Client: The target is the bacterial ribonuclease VapC.

Target sequence: MVLDTSAIVAIHLKEPGYEQLIEKIDQAGVVAVGAPTLLESAMVLSSRMQTHARVVLLGTLRRMHAEIAPFGEDHFDVALEAFLRFGRGHHPAGLNFGDCMAYAVAVEAGLPLLFTGGEFAKTDVGAA

Starting minibinder: DEIEELEEEAEELMEKFFFFLRTFSVQELISARSGDEDDEDEEIEEIARPMRAYFRYANKVLELMLKIEEEEEEEEKQ

Modelled complex:
Amino acid sequence: MVLDTSAIVAIHLKEPGYEQLIEKIDQAGVVAVGAPTLLESAMVLSSRMQTHARVVLLGTLRRMHAEIAPFGEDHFDVALEAFLRFGRGHHPAGLNFGDCMAYAVAVEAGLPLLFTGGEFAKTDVGAA
Amino acid sequence: DEIEELEEEAEELMEKFFFFLRTFSVQELISARSGDEDDEDEEIEEIARPMRAYFRYANKVLELMLKIEEEEEEEEKQ
């Protein structure tokens, strides 16, 4: 599965339902995070936490055995198309840039996406 | 010392990334064009340019984070 920022943040901040996210990750054979999602998660957590969120985030991903996927031109092409189809101003899903980059990583890997909220549910991405 | 320099570089890149997010609103760029122009190539490029900057910053920060982790592992062995 590929992790979206919404799932990563929910786990670290222990938002309601985070236990089910951990369960799904523990049962997954492959766990991956794209570089844009990692950066977004680090920035969100740094604004919400009083510690160095980078260290905490990388430690959590290491314990999950998550692969950190580089983001390339193939992912970019998919992300741009996702924004034009599902992006804010074009579709009720209203994806932003970070959402489209997480979408592209999942689509290119042929893996479902783990997320919270309703935005991705209005797209054609596989839900974890 | 080298770990401290890498951490400062990573924080500078993260600050530029926050500035980029605040400065580039894709919705504002799309809205500015929606009334008068039907040129798909120009609309696509106005979306593509900030998206490309976004992922390139993310890859650069990832490189720095991995270098910091490698340096920390070397210090633990000493």
């Amino acid at each position: 599965m590929v992790l979206d920022t919404s799932a990563i943040v929910a786990i670290h901040l222990k938002e309601p339902g985070y236990e089910q996210l951990i369960e799904k990750i523990d049962q997954a054979g492959v766990v991956a995070v794209g570089a844009p999602t990692l950066l977004e998660s680090a920035m969100v957590l740094s604004s919400r936490m009083q510690t160095h969120a980078r260290v905490v985030l990388l430690g959590t991903l290491r314990r999950m055995h998550a692969e950190i996927a580089p983001f390339g031109e193939d992912h970019f092409d998919v992300a741009l198309e996702a924004f034009l189809r599902f992006g804010r101003g074009h579709h009720p899903a209203g994806l932003n840039f970070g959402d489209c980059m997480a979408y592209a990583v999942a689509v290119e890997a042929g893996l479902p996406l783990l997320f919270t909220g309703g935005e991705f549910a209005k797209t054609d991405v596989g839900a974890a | 010392d080298e770990i401290e320099e890498l951490e400062e570089e990573a924080e500078e890149l993260m600050e530029k990334f926050f500035f980029f997010l605040r400065t580039f609103s894709v919705q504002e760029l799309i809205s500015a064009r929606s009334g008068d122009e039907d040129d798909e190539d120009e609309e696509i490029e106005e979306i593509a340019r900030p998206m490309r900057a976004y992922f390139r910053y993310a890859n650069k920060v990832l490189e720095l984070m991995l270098k910091i982790e490698e340096e920390e592992e070397e210090e633990e062995k000493q």

Consultant: Every structure and outcome here comes from prediction, not from experiment.

Client: The first round is E43R+A48L+R52Q. Binder E43 grazes target H90, A48 rests on target F76 and L80, and R52 also meets F76. What happens?

Consultant: The predicted effect is negative. No reliable pose emerges, so contacts cannot explain it. Leucine may crowd a spot that fits alanine, but the mutations are not separated.

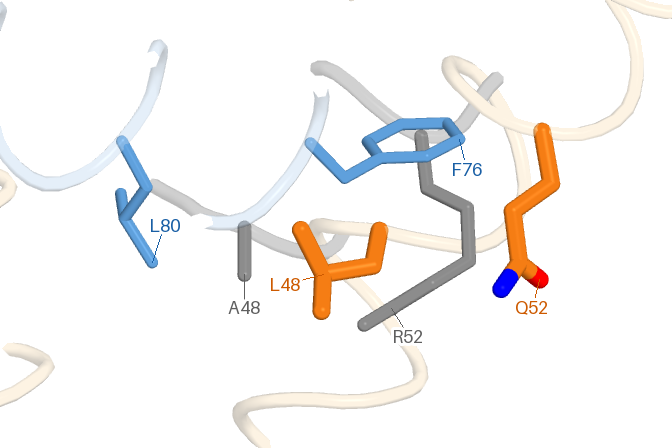
A48L+R52Q beside target F76 and L80, with old side chains gray, new ones orange and target residues blue. In every panel, a dashed line is a polar contact in that particular model; the text counts only contacts that most of the models share.

Client: What about E7K+A48G? E7 forms a salt bridge with target R54, and A48 touches target F76 and L80.

Consultant: Computed binding goes down, and the binder's placement is uncertain. Lysine might repel R54, while glycine could loosen the second helix.

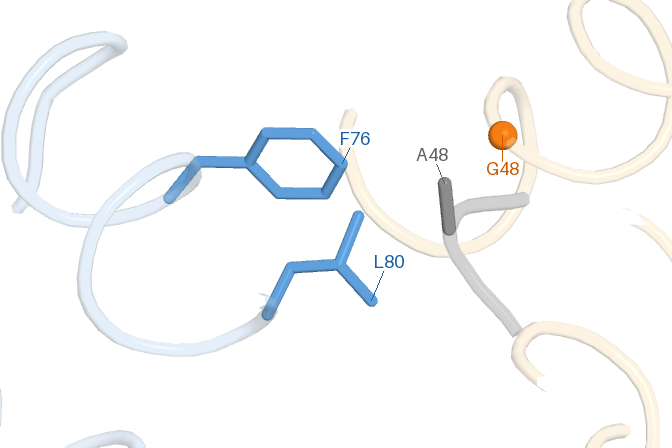
A48G beside target F76 and L80.

Client: And F18W+R52W+A58G? F18 lies against target M43, R52 against target F76, and A58 against target P36 and L39.

Consultant: The modelled interface deteriorates. Without a dependable pose, I can only suggest that the tryptophans are too bulky or that glycine costs helix stability.

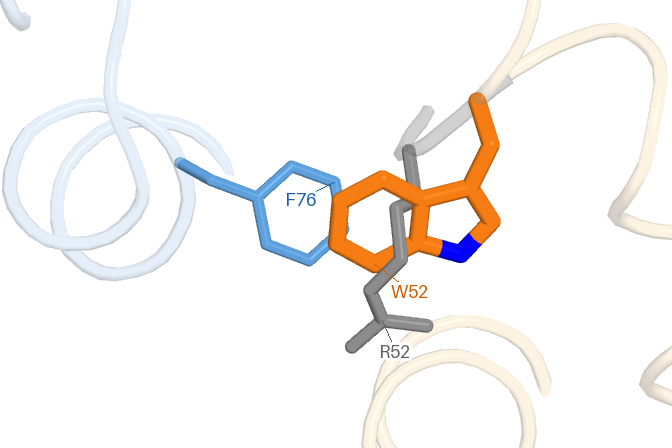
R52W with target F76.

Client: In I44S+P50M+N59M, I44 brushes target L80 and L84, P50 contacts target F97, and N59 hydrogen-bonds to the backbone of target F71.

Consultant: This is predicted to weaken binding, with no clear docking. Methionine's side chain cannot replace that hydrogen bond, which is one possible cause.

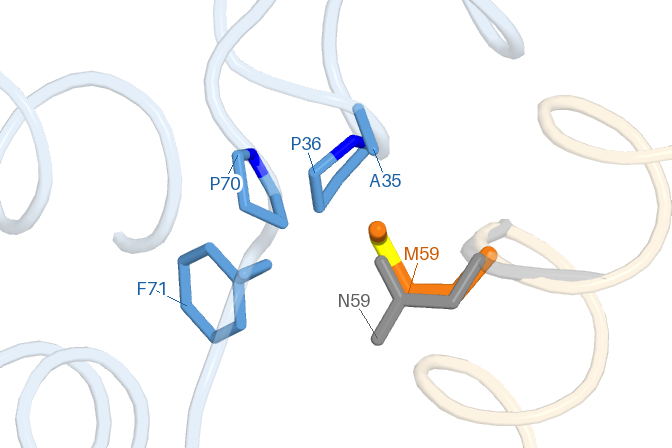
N59M laid onto the earlier design's pose, near target A35, P36, P70 and F71.

Client: How does I30L+R52L+E69D fare? I30 leans on target F83, R52 on target F76, and E69 pairs with target R62.

Consultant: Computed binding drops. The pose is unresolved, though the shorter aspartate might struggle to reach R62.

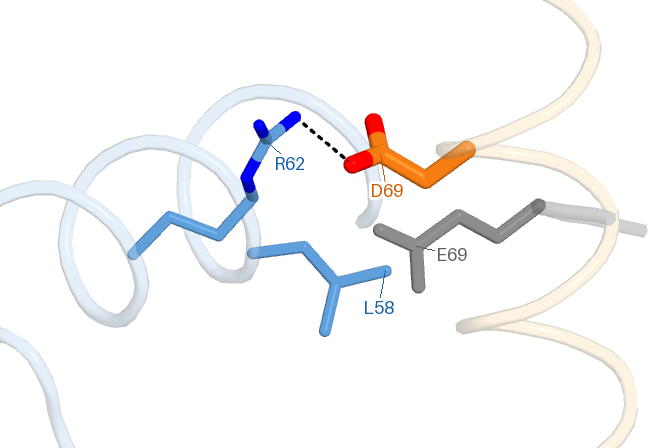
E69D with target L58 and R62.

Client: And F18Y+Y57R+A58I? F18 meets target M43, Y57 skims target L39, and A58 sits against target P36 and L39.

Consultant: The predicted effect is negative, so the starting design stays. No trustworthy complex results; branched isoleucine may need more room than alanine's site offers.

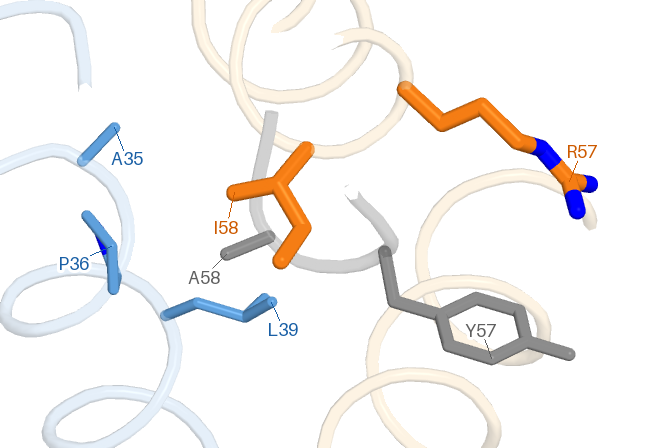
Y57R+A58I near target A35, P36 and L39.

Client: What about L62V+E69Q? On the second helix, L62 touches target A35 and I68, and E69 makes its salt bridge to target R62.

Consultant: The modelled interface improves, making this the best design so far. V62 contacts target A35 and L38, while Q69 hydrogen-bonds to target R54 and rests on target L58. Binder E73 takes over R62, binder L66 reaches L58, and F55 meets target G72, although E7 loses its bridge. The helix plausibly settles into a better fit, but neither mutation can claim sole credit.

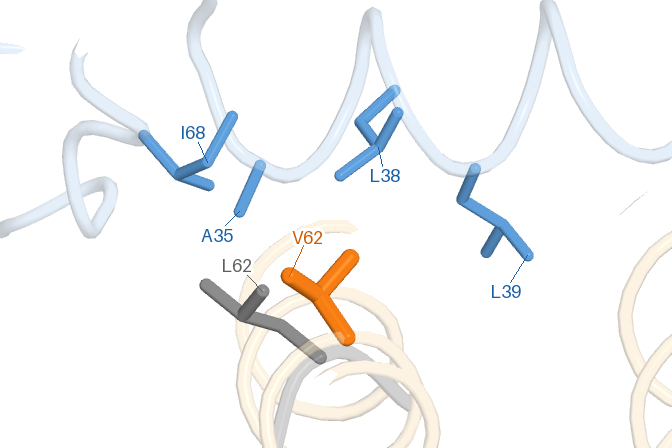
L62V among target A35, L38, L39 and I68.

Client: From that design, what does L13W+N59D do? L13 has no stable target contact, and N59 bonds to the backbone of target F71.

Consultant: Computed binding goes down sharply, leaving no reliable pose. Unlike asparagine, aspartate cannot donate a side-chain hydrogen bond to a backbone carbonyl. That could explain it, though W13 may contribute.

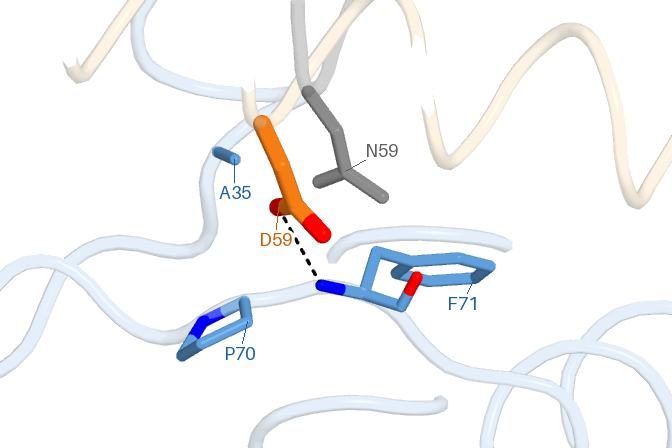
N59D near target A35, P70 and F71.

Client: And E11V+E72R? E11 lightly touches target M43, while E72 forms a salt bridge with target R54.

Consultant: The pair is predicted to weaken binding. V11 finds no lasting partner, and R72 only grazes target V55. Q69 loses its bond to R54 and L66 leaves target L58, although binder E73 adds packing against target R62. Charge reversal beside R54 is the likely problem.

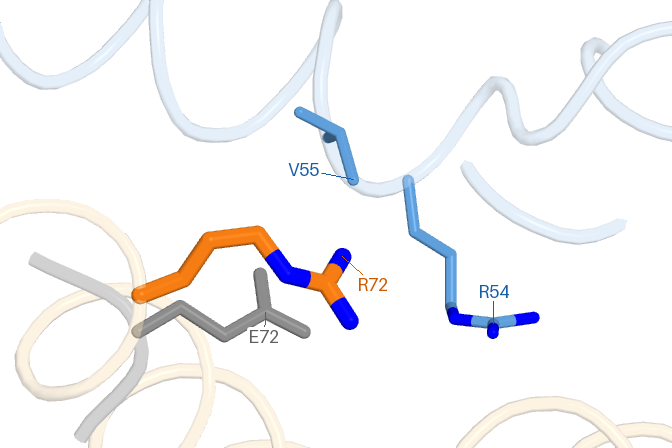
E72R with target R54 and V55.

Client: In L6T+A58M+E73Q, L6 lacks a regular contact, A58 adjoins target P36 and L39, and binder E73 pairs with target R62.

Consultant: The predicted effect is strongly negative, with no credible placement. I suspect crowding by methionine, though the lost charge could also matter.

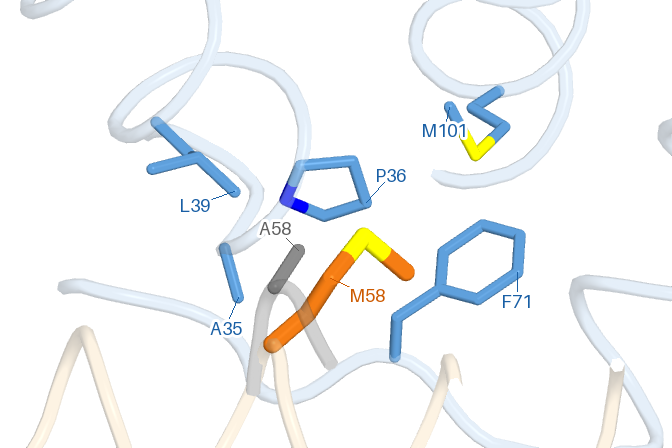
A58M among target A35, P36, L39, F71 and M101.

Client: What of R52I+M65D+E72Q? R52 lies on target F76, M65 lies on target R54, and E72 bridges to that same arginine.

Consultant: The modelled interface deteriorates greatly. There is no dependable geometry to read, but removing both nonpolar packing and a salt bridge around R54 may be costly.

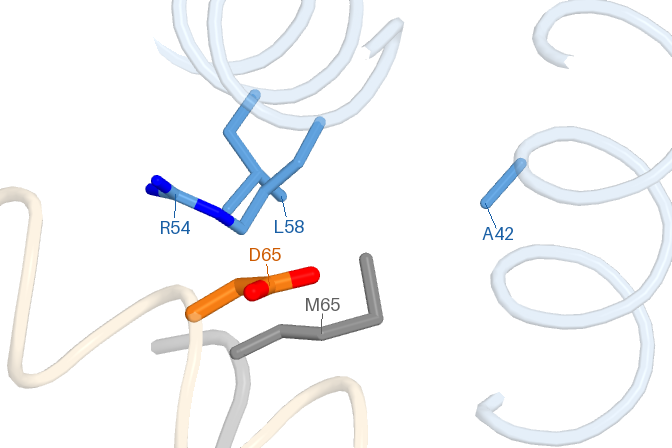
M65D laid onto the earlier design's pose, near target A42, R54 and L58.

Client: And F24L+L29D+V61I? Neither F24 nor L29 consistently touches the target, and V61 contacts target L39.

Consultant: Computed binding goes up substantially, and all three mutations carry forward. L24 reaches target F97, I61 keeps L39, and D29 has no steady partner. Binder E28 also meets F97, L21 meets target M43, and E7 regains target R54, while V26, A48 and F55 give up contacts with target F83, F76 and G72, respectively. Better seating of the first helix, or fuller packing by isoleucine, could be responsible.

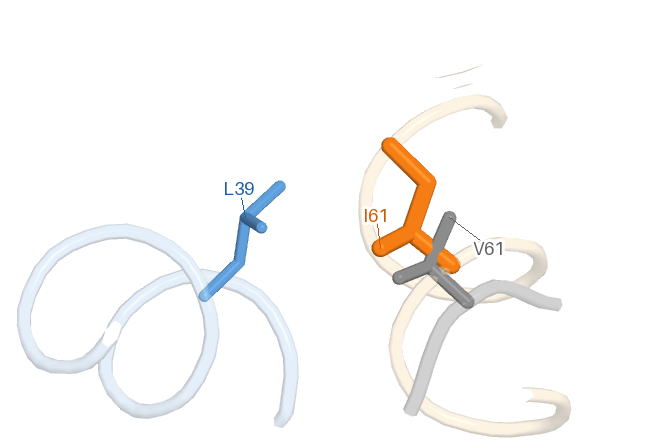
V61I with target L39.

Client: How about L21R+S31W? On the first helix, L21 rests against target M43, and S31 has no persistent contact.

Consultant: This is predicted to strengthen binding and becomes the best design so far. R21 retains M43. W31 lies against target F83, L84 and H90, with a backbone hydrogen bond to H90. Q27 gains target F97, and E28 gains target F83 and N96. E7's bridge disappears, as does packing by A48 and P50. The broad indole probably covers surface that serine cannot reach, though its effect is not isolated.

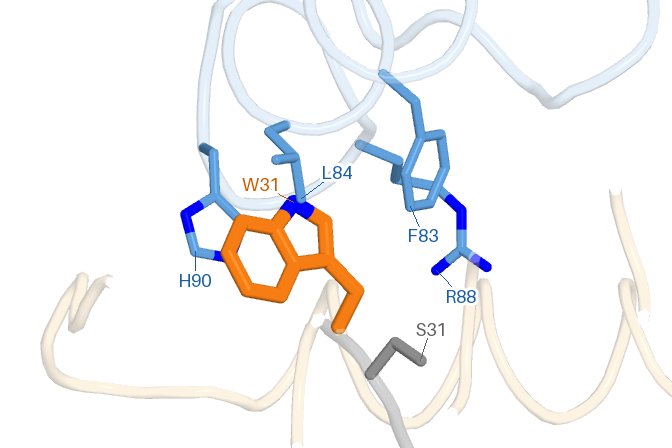
S31W among target F83, L84, R88 and H90.

Client: And D41K+A48G? D41 has no regular target partner, and A48 now only brushes target F76 and L80.

Consultant: The predicted effect is about neutral, so neither is kept. K41 stays unengaged and G48 grazes F76; N59 gains target P70, while Q27 and F55 shed some packing. Both mutated positions seem peripheral in this design.

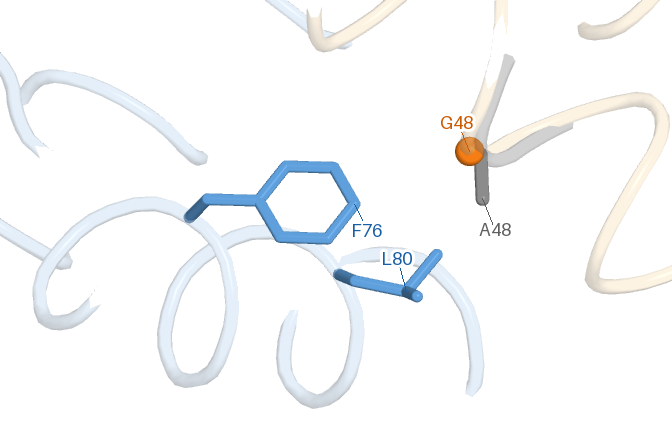
A48G next to target F76 and L80.

Client: What does R56K+E73A do? Binder R56 forms a salt bridge with target E73, and the binder's own E73 forms one with target R62.

Consultant: Computed binding is essentially unchanged, and the best design so far stands. K56 only just reaches target E73, A73 has no stable contact, and binder I68 gains target R54. These bridges appear dispensable, perhaps because water competes for exposed charges.

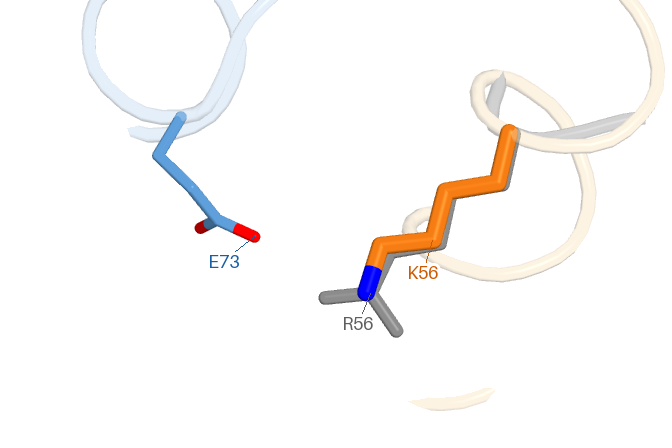
R56K with target E73.

Client: And F18V+S34Y+F55V? F18 contacts target M43, loop residue S34 skims target H90, and F55 nestles among target F71, G72, F76 and M101.

Consultant: The modelled interface holds about level, and the mutations are not adopted. V18 and Y34 make no lasting contacts, while V55 keeps F71 and M101. R52 and R56 lose their bridges to target E73, and Q27 leaves target F97. Valine may preserve enough of the nonpolar packing.

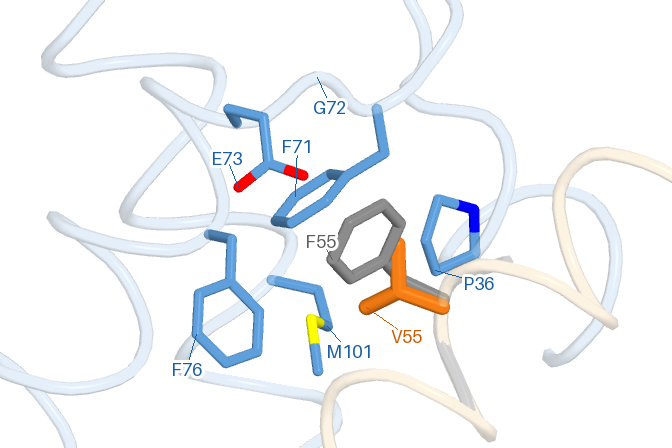
F55V among target P36, F71, G72, E73, F76 and M101.

Client: Which design is best overall?

Consultant: The one carrying L21R+F24L+L29D+S31W+V61I+L62V+E69Q. Its interface is confidently modelled, and its computed binding is far above the start's.

Final sequence: DEIEELEEEAEELMEKFFFFRRTLSVQEDIWARSGDEDDEDEEIEEIARPMRAYFRYANKIVELMLKIQEEEEEEEKQ

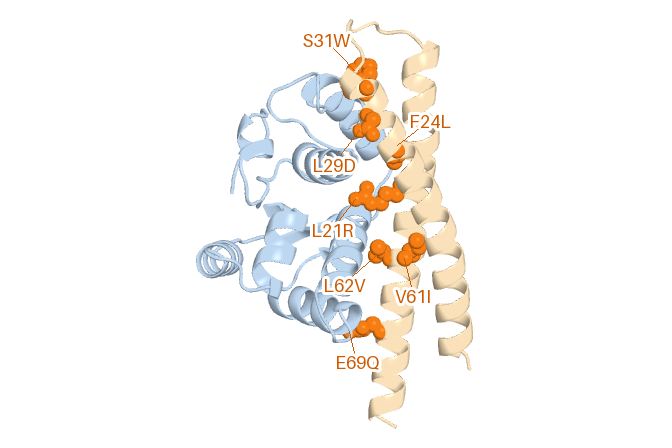
The final complex, with the target pale blue, the binder pale orange and side chains that differ from the start as orange spheres.

Client: So what does this target want from a binder?

Consultant: The predictions favor a broad, mostly nonpolar face across two helices. Binder M14, F17, I61 and V62 cover the target patch spanning A35 to M43. Binder L24, I47, M51, Y54 and F55 engage the surface around target F76, F83, F97 and M101, and a large aromatic at 31 extends coverage to target H90. Among polar side chains, they favor asparagine at 59 for the backbone of target F71, with glutamine at 69 and glutamate at 72 facing target R54.

They also favor keeping alanine at 58 and arginine at 52, and avoiding positive charge at 72 or aspartate at 59 or 65. The aromatic rings at binder 18 and 55 and the salt bridges from binder 56 and 73 look negotiable. Since every round combines mutations, each of these preferences remains an inference.